The nanobody in this design covers a patch on an OmpA-like domain-containing protein from Acetobacteraceae. One face of a helix forms much of the patch, with a short hydrophobic strand and an acidic loop alongside. Structures and outcomes here all come from computational prediction, and none has been measured in a laboratory.

Target sequence: MRRLLALALLWPGLALGQPRDFSCVGAEALEDDVFAVPFERGSDRLREVARTGIDTAAALAKAEPERNICVLGHADRSLGAESSTQLAARRARAVAQALAQRGVERDRVRAEARVTAYSGRLQEPGARAVTIVVMPAPR

Starting nanobody: QVQLQESGGGLVQAGGSLRLSCKASGISVSRNIMTWYRQAPGKERELVALILGPNRIFTVDSVKGRFTISRDNVQNTVYLEMNNLKPEDTAVYYCNAFKQGSPPSYWGQGTQVTVSS

This is the structural model for those sequences.
């Protein structure tokens, strides 16, 4: 019994990547330490062009370990079903996984979807399918 | 209009030193994230070192203590000083400028570093 419970607790399953107690509210308004990650239309596959933003964000996160990371997948209603909330969430999770593969602790990373209103179309929709925001350090 | 030009590569014996330079035009090295990558034959391009804003530097563990990234804001140039070079450091070295918040990033053409044993 005790041996099985200890092995179950150590399995790299559902316990990995528990978020720290922090919020991504307001992250989309930040302009410093924001890294755009592009995706092809309708796709959640990470391509070579996405590596630079992810590499740089991971390097910053490792250099400044007190800062938490918000990974925002953007749904753009002007692009229809190819930019759905479900696709945005999958893209954000793919980028969060890529940060973890680069050694960023999972408990520092939250992946969330955002919906862009028509009034927000002045921001570069589509080219910023995901943004990685390295949040200011906690006060 | 952004251009990055690497120089300073060459052939060097193991244990030797090289200094790479990345001269930028059309973009400020002091206002952008500047990075050195390398690509060894048959391998993917990998990050080596970066400099973010004022005095924020990262180097990968495999070159920590041997490689130093720096910049000269007057010359608009980024450097990679490479010491105690090993055959494993043989690669094409690329400079990259990453503009925060938006694509694109910008690449130089690369400079070959070859370390013989």
């Amino acid at each position: 019994m005790r041996r099985l419970l200890a092995l179950a607790l150590l399995w790299p399953g559902l316990a990995l990547g528990q978020p720290r107690d922090f919020s991504c509210v307001g992250a989309e308004a930040l302009e410093d330490d924001v890294f755009a990650v592009p995706f092809e239309r309708g796709s959640d596959r990470l391509r070579e062009v996405a590596r630079t933003g992810i590499d740089t964000a991971a390097a910053l996160a490792k250099a400044e370990p007190e800062r938490n990371i918000c990974v925002l997948g953007h749904a753009d209603r002007s692009l229809g079903a190819e930019s759905s909330t479900q696709l945005a969430a999958r893209r954000a999770r793919a980028v969060a996984q890529a940060l973890a593969q680069r050694g960023v602790e999972r408990d520092r990373v939250r992946a969330e979807a955002r919906v862009t209103a028509y009034s927000g179309r002045l921001q570069e929709p589509g080219a910023r399918a995901v943004t990685i925001v390295v949040m200011p350090a906690p006060r | 209009q952004v251009q990055l030009q690497e120089s300073g590569g060459g052939l060097v014996q193991a244990g030797g030193s090289l200094r790479l330079s990345c001269k930028a035009s059309g973009i400020s090295v002091s206002r952008n994230i500047m990075t050195w990558y390398r690509q060894a034959p048959g391998k993917e391009r990998e990050l080596v070192a970066l400099i973010l804003g004022p005095n924020r530097i990262f180097t990968v563990d495999s070159v920590k203590g041997r490689f130093t990234i720096s910049r000269d804001n007057v010359q608009n140039t980024v450097y990679l000083e490479m010491n105690n070079l090993k055959p494993e450091d043989t690669a094409v070295y690329y400079c990259n400028a990453f503009k925060q918040g938006s694509p694109p990033s910008y690449w130089g053409q690369g400079t070959q570093v070859t370390v013989s044993s």

Residues are numbered sequentially along each chain, without an antibody numbering scheme. At the start, the nanobody's framework and CDR2 loop lie against the target helix, which includes T52, D55, T56 and A59, while CDR3 reaches the target strand, V34 to A36. Every change is made in the binder, and each trial is compared with the baseline, the best design so far.

## Trial 1: positions 56 and 102

R56→N in CDR2, together with S102→R in CDR3, is predicted to be severely damaging. Binder R56 forms salt bridges with target D33 and E64, despite the positive charge of target R67 nearby. Neutral asparagine cannot replace these. Meanwhile, S102 only grazes target A36 and R128, and arginine there could add repulsion. The variant has no reliable placement on the target, so both explanations are inferences.

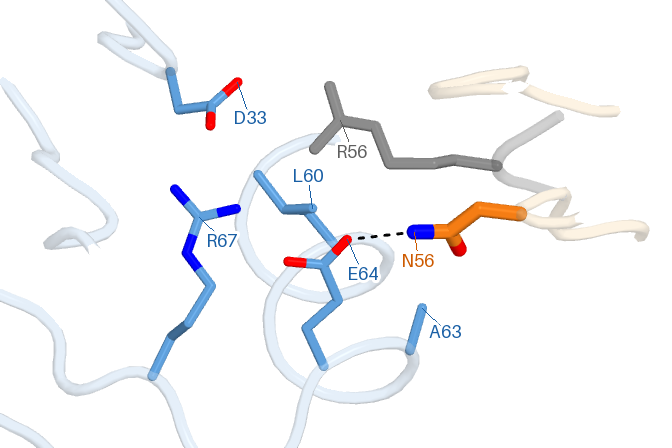
R56→N near target D33, E64 and R67, with the old side chain gray, the new one orange and target residues blue. These views use one predicted model apiece and draw its polar contacts as dashes; the description keeps to bonds found in a majority of the models.

## Trial 2: positions 56 and 98

With R56→Y and the CDR3 change F98→Y, the nanobody is a far poorer predicted binder. Position 56 again loses its charge. F98 rests against target F35, T52 and G53, where an added hydroxyl would need room and a hydrogen-bond partner. No convincing complex emerges to show which matters more.

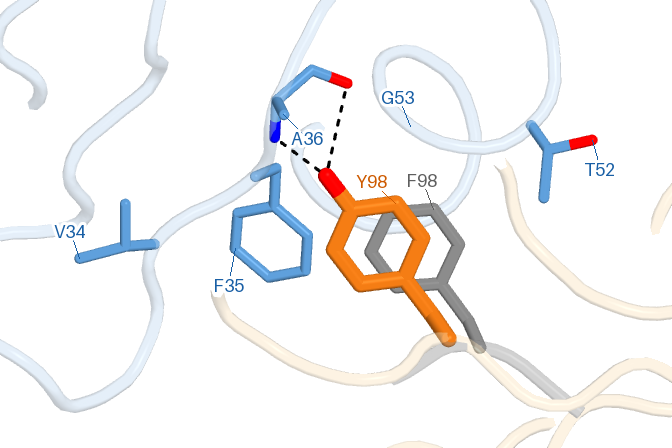
F98→Y with target F35, T52 and G53.

## Trial 3: positions 50 and 103

L50→R in CDR2 and P103→D in CDR3 are predicted to weaken binding greatly. L50 lies against target T56 and A59, and P103 against target A36. The binding mode becomes uncertain, plausibly because charged groups are costly to bury against such small, uncharged residues.

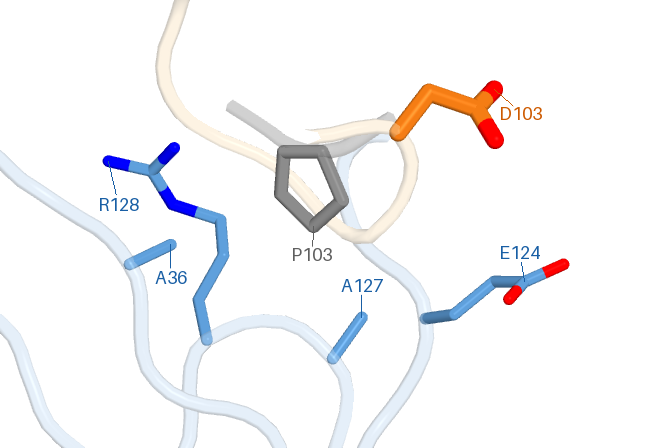
P103→D near target A36 and R128.

## Trial 4: positions 50 and 96

The predicted effect of L50→N with N96→D is strongly negative. At the base of CDR3, D96 packs against target T52 and hydrogen-bonds to it, where asparagine scarcely reached. However, N50 loses target A59 and only brushes T56. The new hydrogen bond may be poor compensation for lost hydrophobic packing.

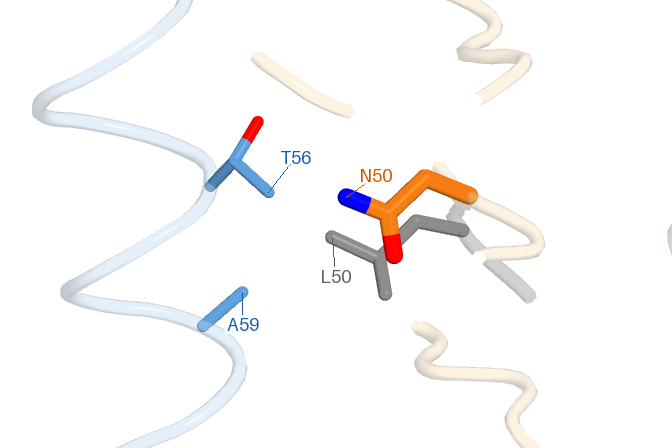
L50→N beside target T56 and A59.

## Trial 5: positions 56 and 100

A variant carrying R56→H and the CDR3 change Q100→I is predicted to bind much worse. Histidine is shorter than arginine and mostly uncharged at neutral pH, making it a weak substitute between target D33 and E64. Isoleucine's side chain cannot reproduce the hydrogen bond from Q100 to the backbone of target D33. The docking is too uncertain to reveal replacement contacts.

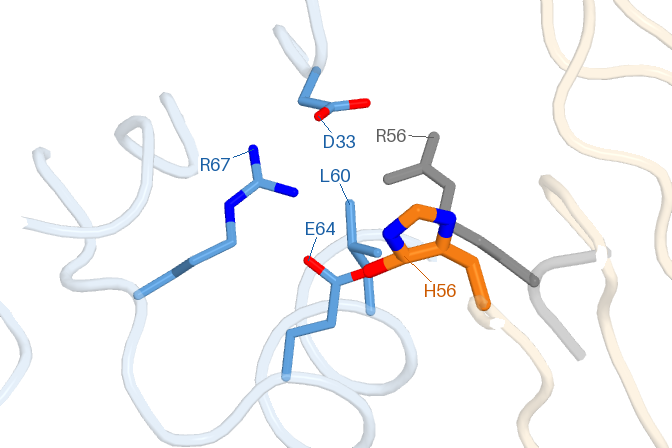
R56→H among target D33, L60, E64 and R67.

## Trial 6: positions 96 and 103

N96→K and P103→S, both in CDR3, are predicted to be highly damaging. N96 has only a marginal contact with target T52, and lysine may be too long for that space. Serine gives up the proline ring that meets target A36 and restrains the loop. With no trustworthy complex, the cause remains open.

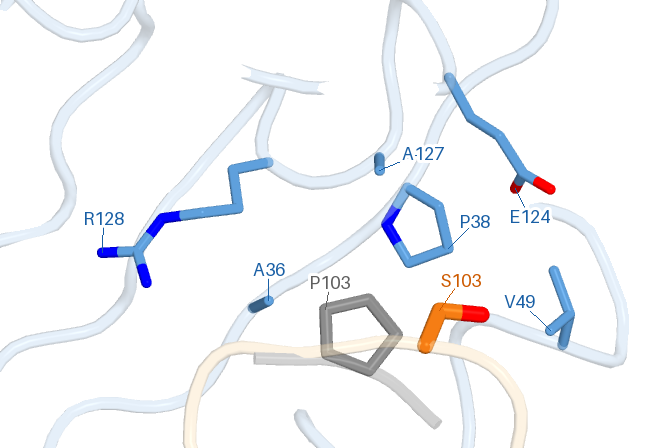
P103→S near target A36, P38 and V49.

## Trial 7: positions 100 and 105

Q100→N combined with S105→E in CDR3 is predicted to strengthen binding. Serine hardly reaches target T52, whereas the longer glutamate packs against it and hydrogen-bonds to it. N100 gives up glutamine's bond to the target D33 backbone and only skims V34. Next door, binder G101 trades its bond to target R128 for a backbone pairing with A36. The new T52 contact is a plausible source of the gain, though neither change is tested alone. Both enter the baseline.

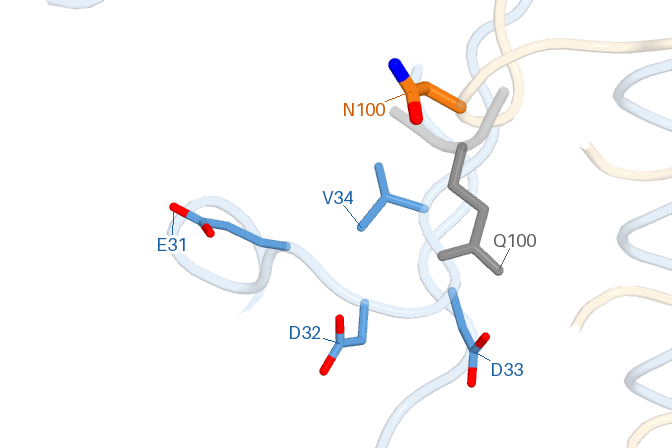
Q100→N beside target E31, D32, D33 and V34.

## Trial 8: positions 58 and 100

F58→I in CDR2 with N100→F is predicted to be tolerated, leaving binding about the same. Isoleucine keeps phenylalanine's contacts with target A59 and A63 and adds L60, so this stretch of helix appears not to require an aromatic ring. F100 packs against target V34, and its backbone takes over the bond to A36 from binder G101. The baseline is unchanged.

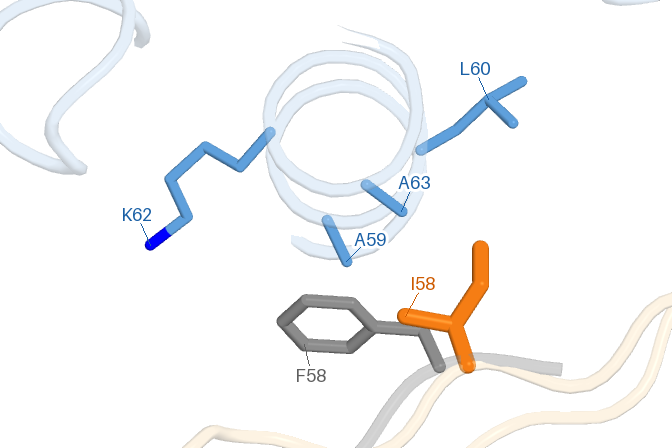
F58→I against target A59, L60 and A63.

## Trial 9: positions 98 and 102

The pair F98→I and S102→M gives a poorer predicted binder. M102 gains packing against target R128, but I98 makes no lasting contact where phenylalanine covered target T52 and G53. Glycine has no side chain, so a large, flat ring may be needed to reach the helix here.

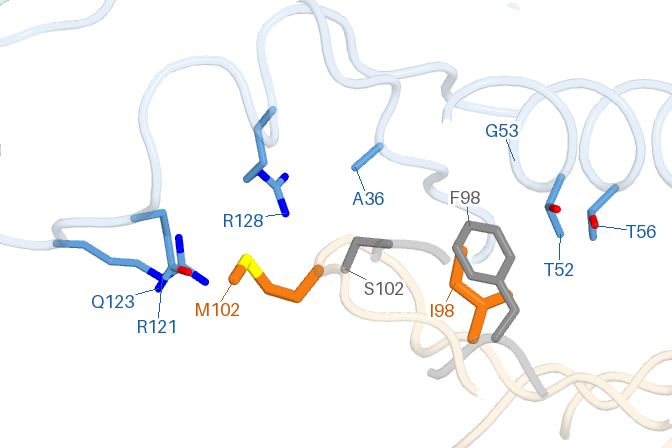
F98→I and S102→M with target T52, G53 and R128.

## Trial 10: positions 56 and 58

R56→D with F58→I is predicted to weaken binding drastically. In this baseline, R56 pairs with target D33, and aspartate would put one negative charge beside another. The model finds no dependable arrangement of the complex. Since I58 was accommodated in trial 8, the charge reversal is the likelier cause.

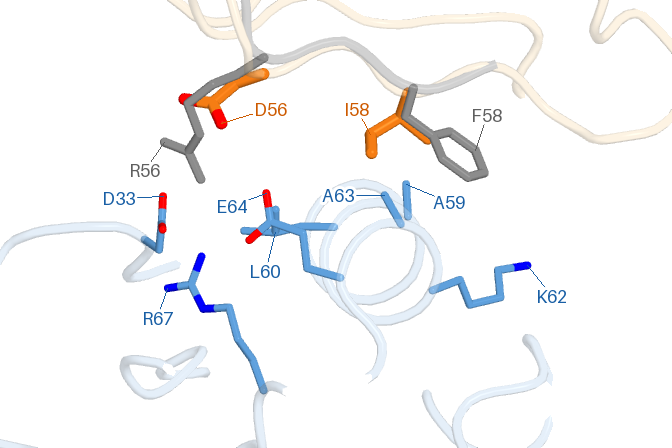
R56→D and F58→I laid onto the earlier design's pose, near target D33, A59, A63 and E64.

## Trial 11: positions 50 and 98

For L50→D with F98→L, the predicted effect is sharply negative. Aspartate places a charge where leucine meets target T56, and L98 lacks the ring that covers target T52 and G53. Both could loosen the fit to the helix, although the variant's position is too doubtful to confirm this.

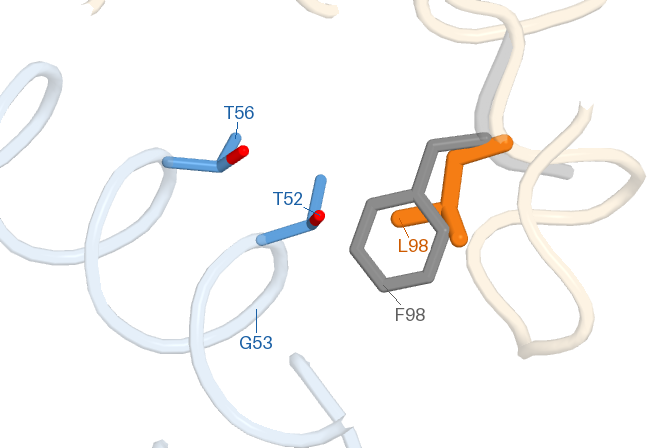
F98→L laid onto the earlier design's pose, with target T52, G53 and T56.

## Trial 12: positions 56 and 105

R56→L and E105→D make a much poorer predicted binder. L56 packs against target L60 and E64, but the salt bridge to D33 is gone. D105 still touches target T52 but loses the hydrogen bond, presumably because it is one carbon shorter. Packing alone seems insufficient to replace these polar interactions.

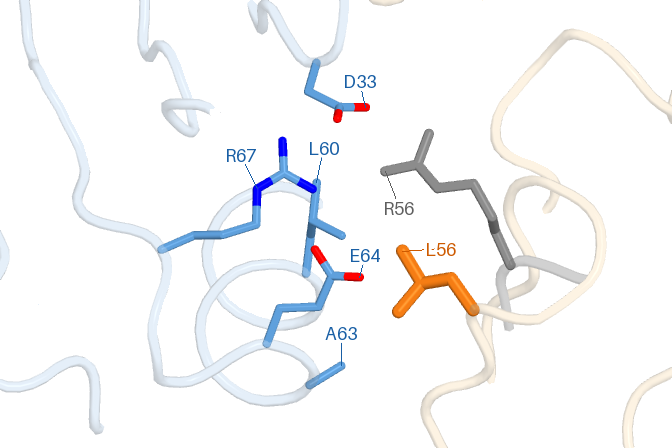
R56→L near target D33, L60 and E64.

## Trial 13: positions 32 and 58

N32→H in CDR1, paired with F58→V, is predicted to be advantageous. Neither residue at position 32 makes a consistent target contact. Valine retains target A59 and A63 and adds L60. Elsewhere, binder L47 gains target A59, F98 gains target T56, and the backbone bond to target A36 passes from G101 to N100. A smaller residue at 58 may let the nanobody settle against the helix, though an indirect effect of H32 is possible. Both changes are carried forward.

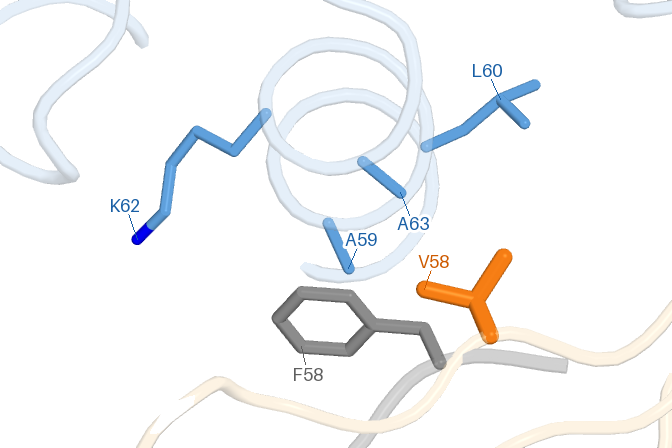
F58→V against target A59, L60 and A63.

## Trial 14: positions 57 and 103

With I57→T in CDR2 and P103→V, the design is predicted to bind better. Position 57 has no persistent target contact before or after. P103 no longer holds a contact in this baseline, whereas valine packs against target A36 and P38. Binder F98 regains target F35, and N100 exchanges its A36 bond for hydrogen bonds to the backbones of target E31 and D33, while L47 loses A59. Valine may seat CDR3 more snugly along the strand, but its effect is not separated from that of T57. This variant becomes the baseline.

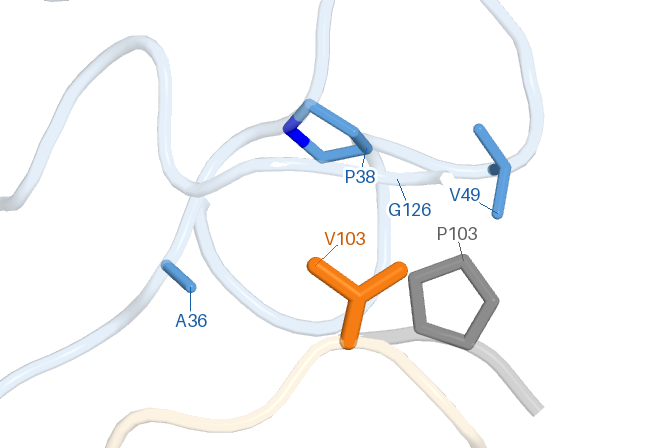
P103→V with target A36, P38 and V49.

## Trial 15: positions 50 and 101

L50→H with G101→W in CDR3 is predicted to be very damaging. G101 uses its backbone to hydrogen-bond with target V34 and R128, a close approach that tryptophan could obstruct. Histidine also brings a polar ring to leucine's contact with target T56. No well-defined complex is obtained.

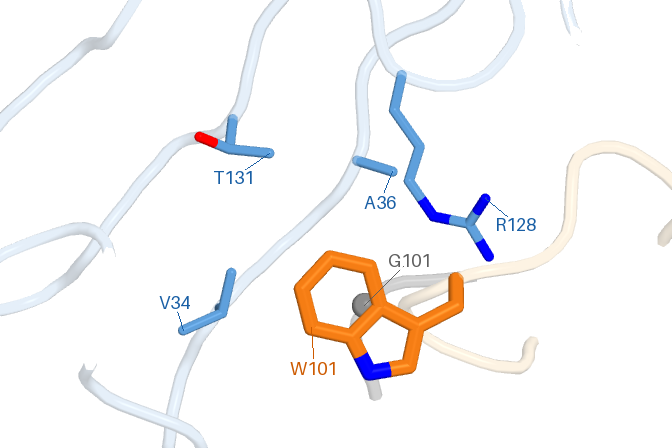
G101→W near target V34, A36 and R128.

## Trial 16: positions 50 and 98

The combination of L50→S and F98→Y is predicted to weaken binding. Serine keeps only a glancing contact with target T56. Y98 hydrogen-bonds to the target A36 backbone and packs against T52 and G53, but loses F35 and T56. Binder N100 shifts from target E31 and D33 to F35 and A36, and V58 loses target A63. The hydroxyl finds a partner, yet the rearranged interface seems to fit less well overall.

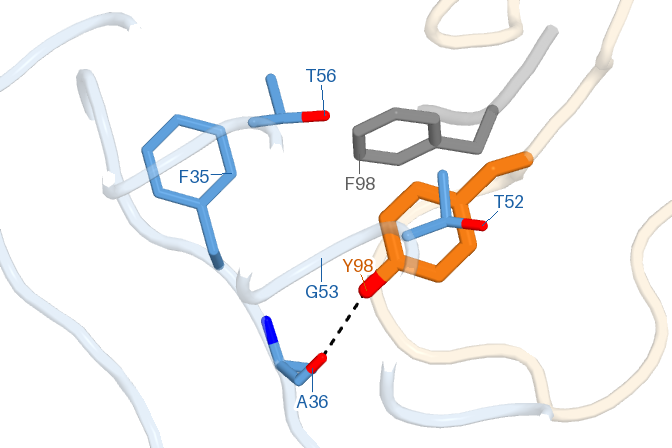
F98→Y among target F35, A36, T52 and T56.

## Trial 17: positions 52 and 98

After L52→A in CDR2 and F98→Q, the nanobody is predicted to bind far worse. Binder L52 has only a faint contact with target D33, which alanine loses. Q98 leaves target F35 and merely brushes the helix. Framework Y37 also loses its packing and hydrogen bond with target D55, moving to T52. Removing the ring may therefore disturb contacts well beyond its own.

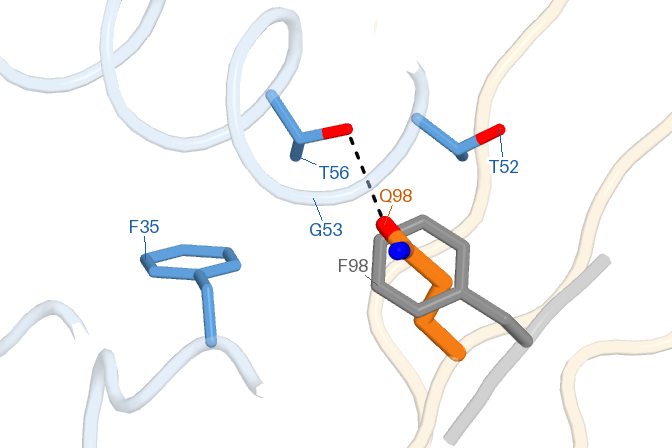
F98→Q with target F35, T52, G53 and T56.

## Trial 18: positions 100 and 102

N100→R with S102→T has a negative predicted effect. N100 hydrogen-bonds to the backbones of target E31, D33 and V34. Arginine keeps the E31 bond, packs against V34 and forms a salt bridge with D32, but loses the other backbone bonds. Position 102 just grazes target A36 either way. A charge pair here may be worth less than a compact amide fitted to the backbone.

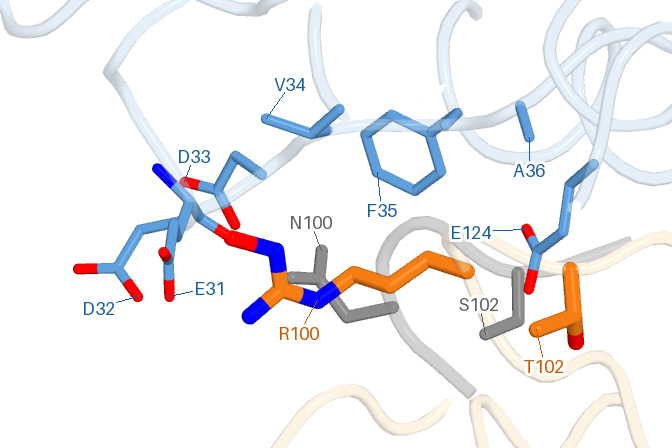
N100→R and S102→T near target E31, D32, D33, V34 and A36.

## What the target wants

The best design comes from trial 14 and carries N32→H, I57→T, F58→V, Q100→N, P103→V and S105→E. It is a far better predicted binder than the starting nanobody, and its interface is modelled with confidence.

Final nanobody: QVQLQESGGGLVQAGGSLRLSCKASGISVSRHIMTWYRQAPGKERELVALILGPNRTVTVDSVKGRFTISRDNVQNTVYLEMNNLKPEDTAVYYCNAFKNGSVPEYWGQGTQVTVSS

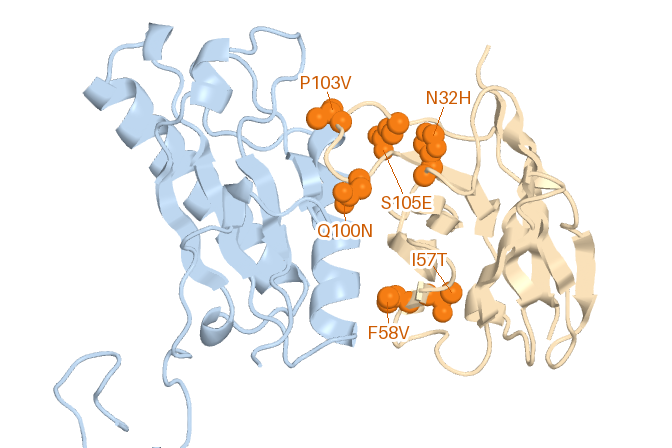
The final complex, with the target pale blue, the binder pale orange and side chains that differ from the start as orange spheres.

Because changes come in pairs, preferences at single positions remain inferences. Along the target helix, the predictions favor hydrophobic packing: binder L50 against T56, a compact V58 against A59 and A63, and the ring of F98 spanning T52, T56 and the strand's F35. Polar contacts flank this packing, with binder R56 bridging target D33 and E64, and E105 reaching target T52. In the framework, Y37 and L47 hold target D55, and R45 makes a backbone hydrogen bond with target R51.

Along the target strand and acidic loop, the predictions favor backbone recognition by binder N100 and G101, with the small hydrophobic V103 against target A36 and P38. They disfavor polar or charged residues at binder position 50, loss of arginine at 56 and every tested replacement of phenylalanine at 98. More tentatively, they also argue against bulk at 101, polar residues at 103 and a shorter acid at 105.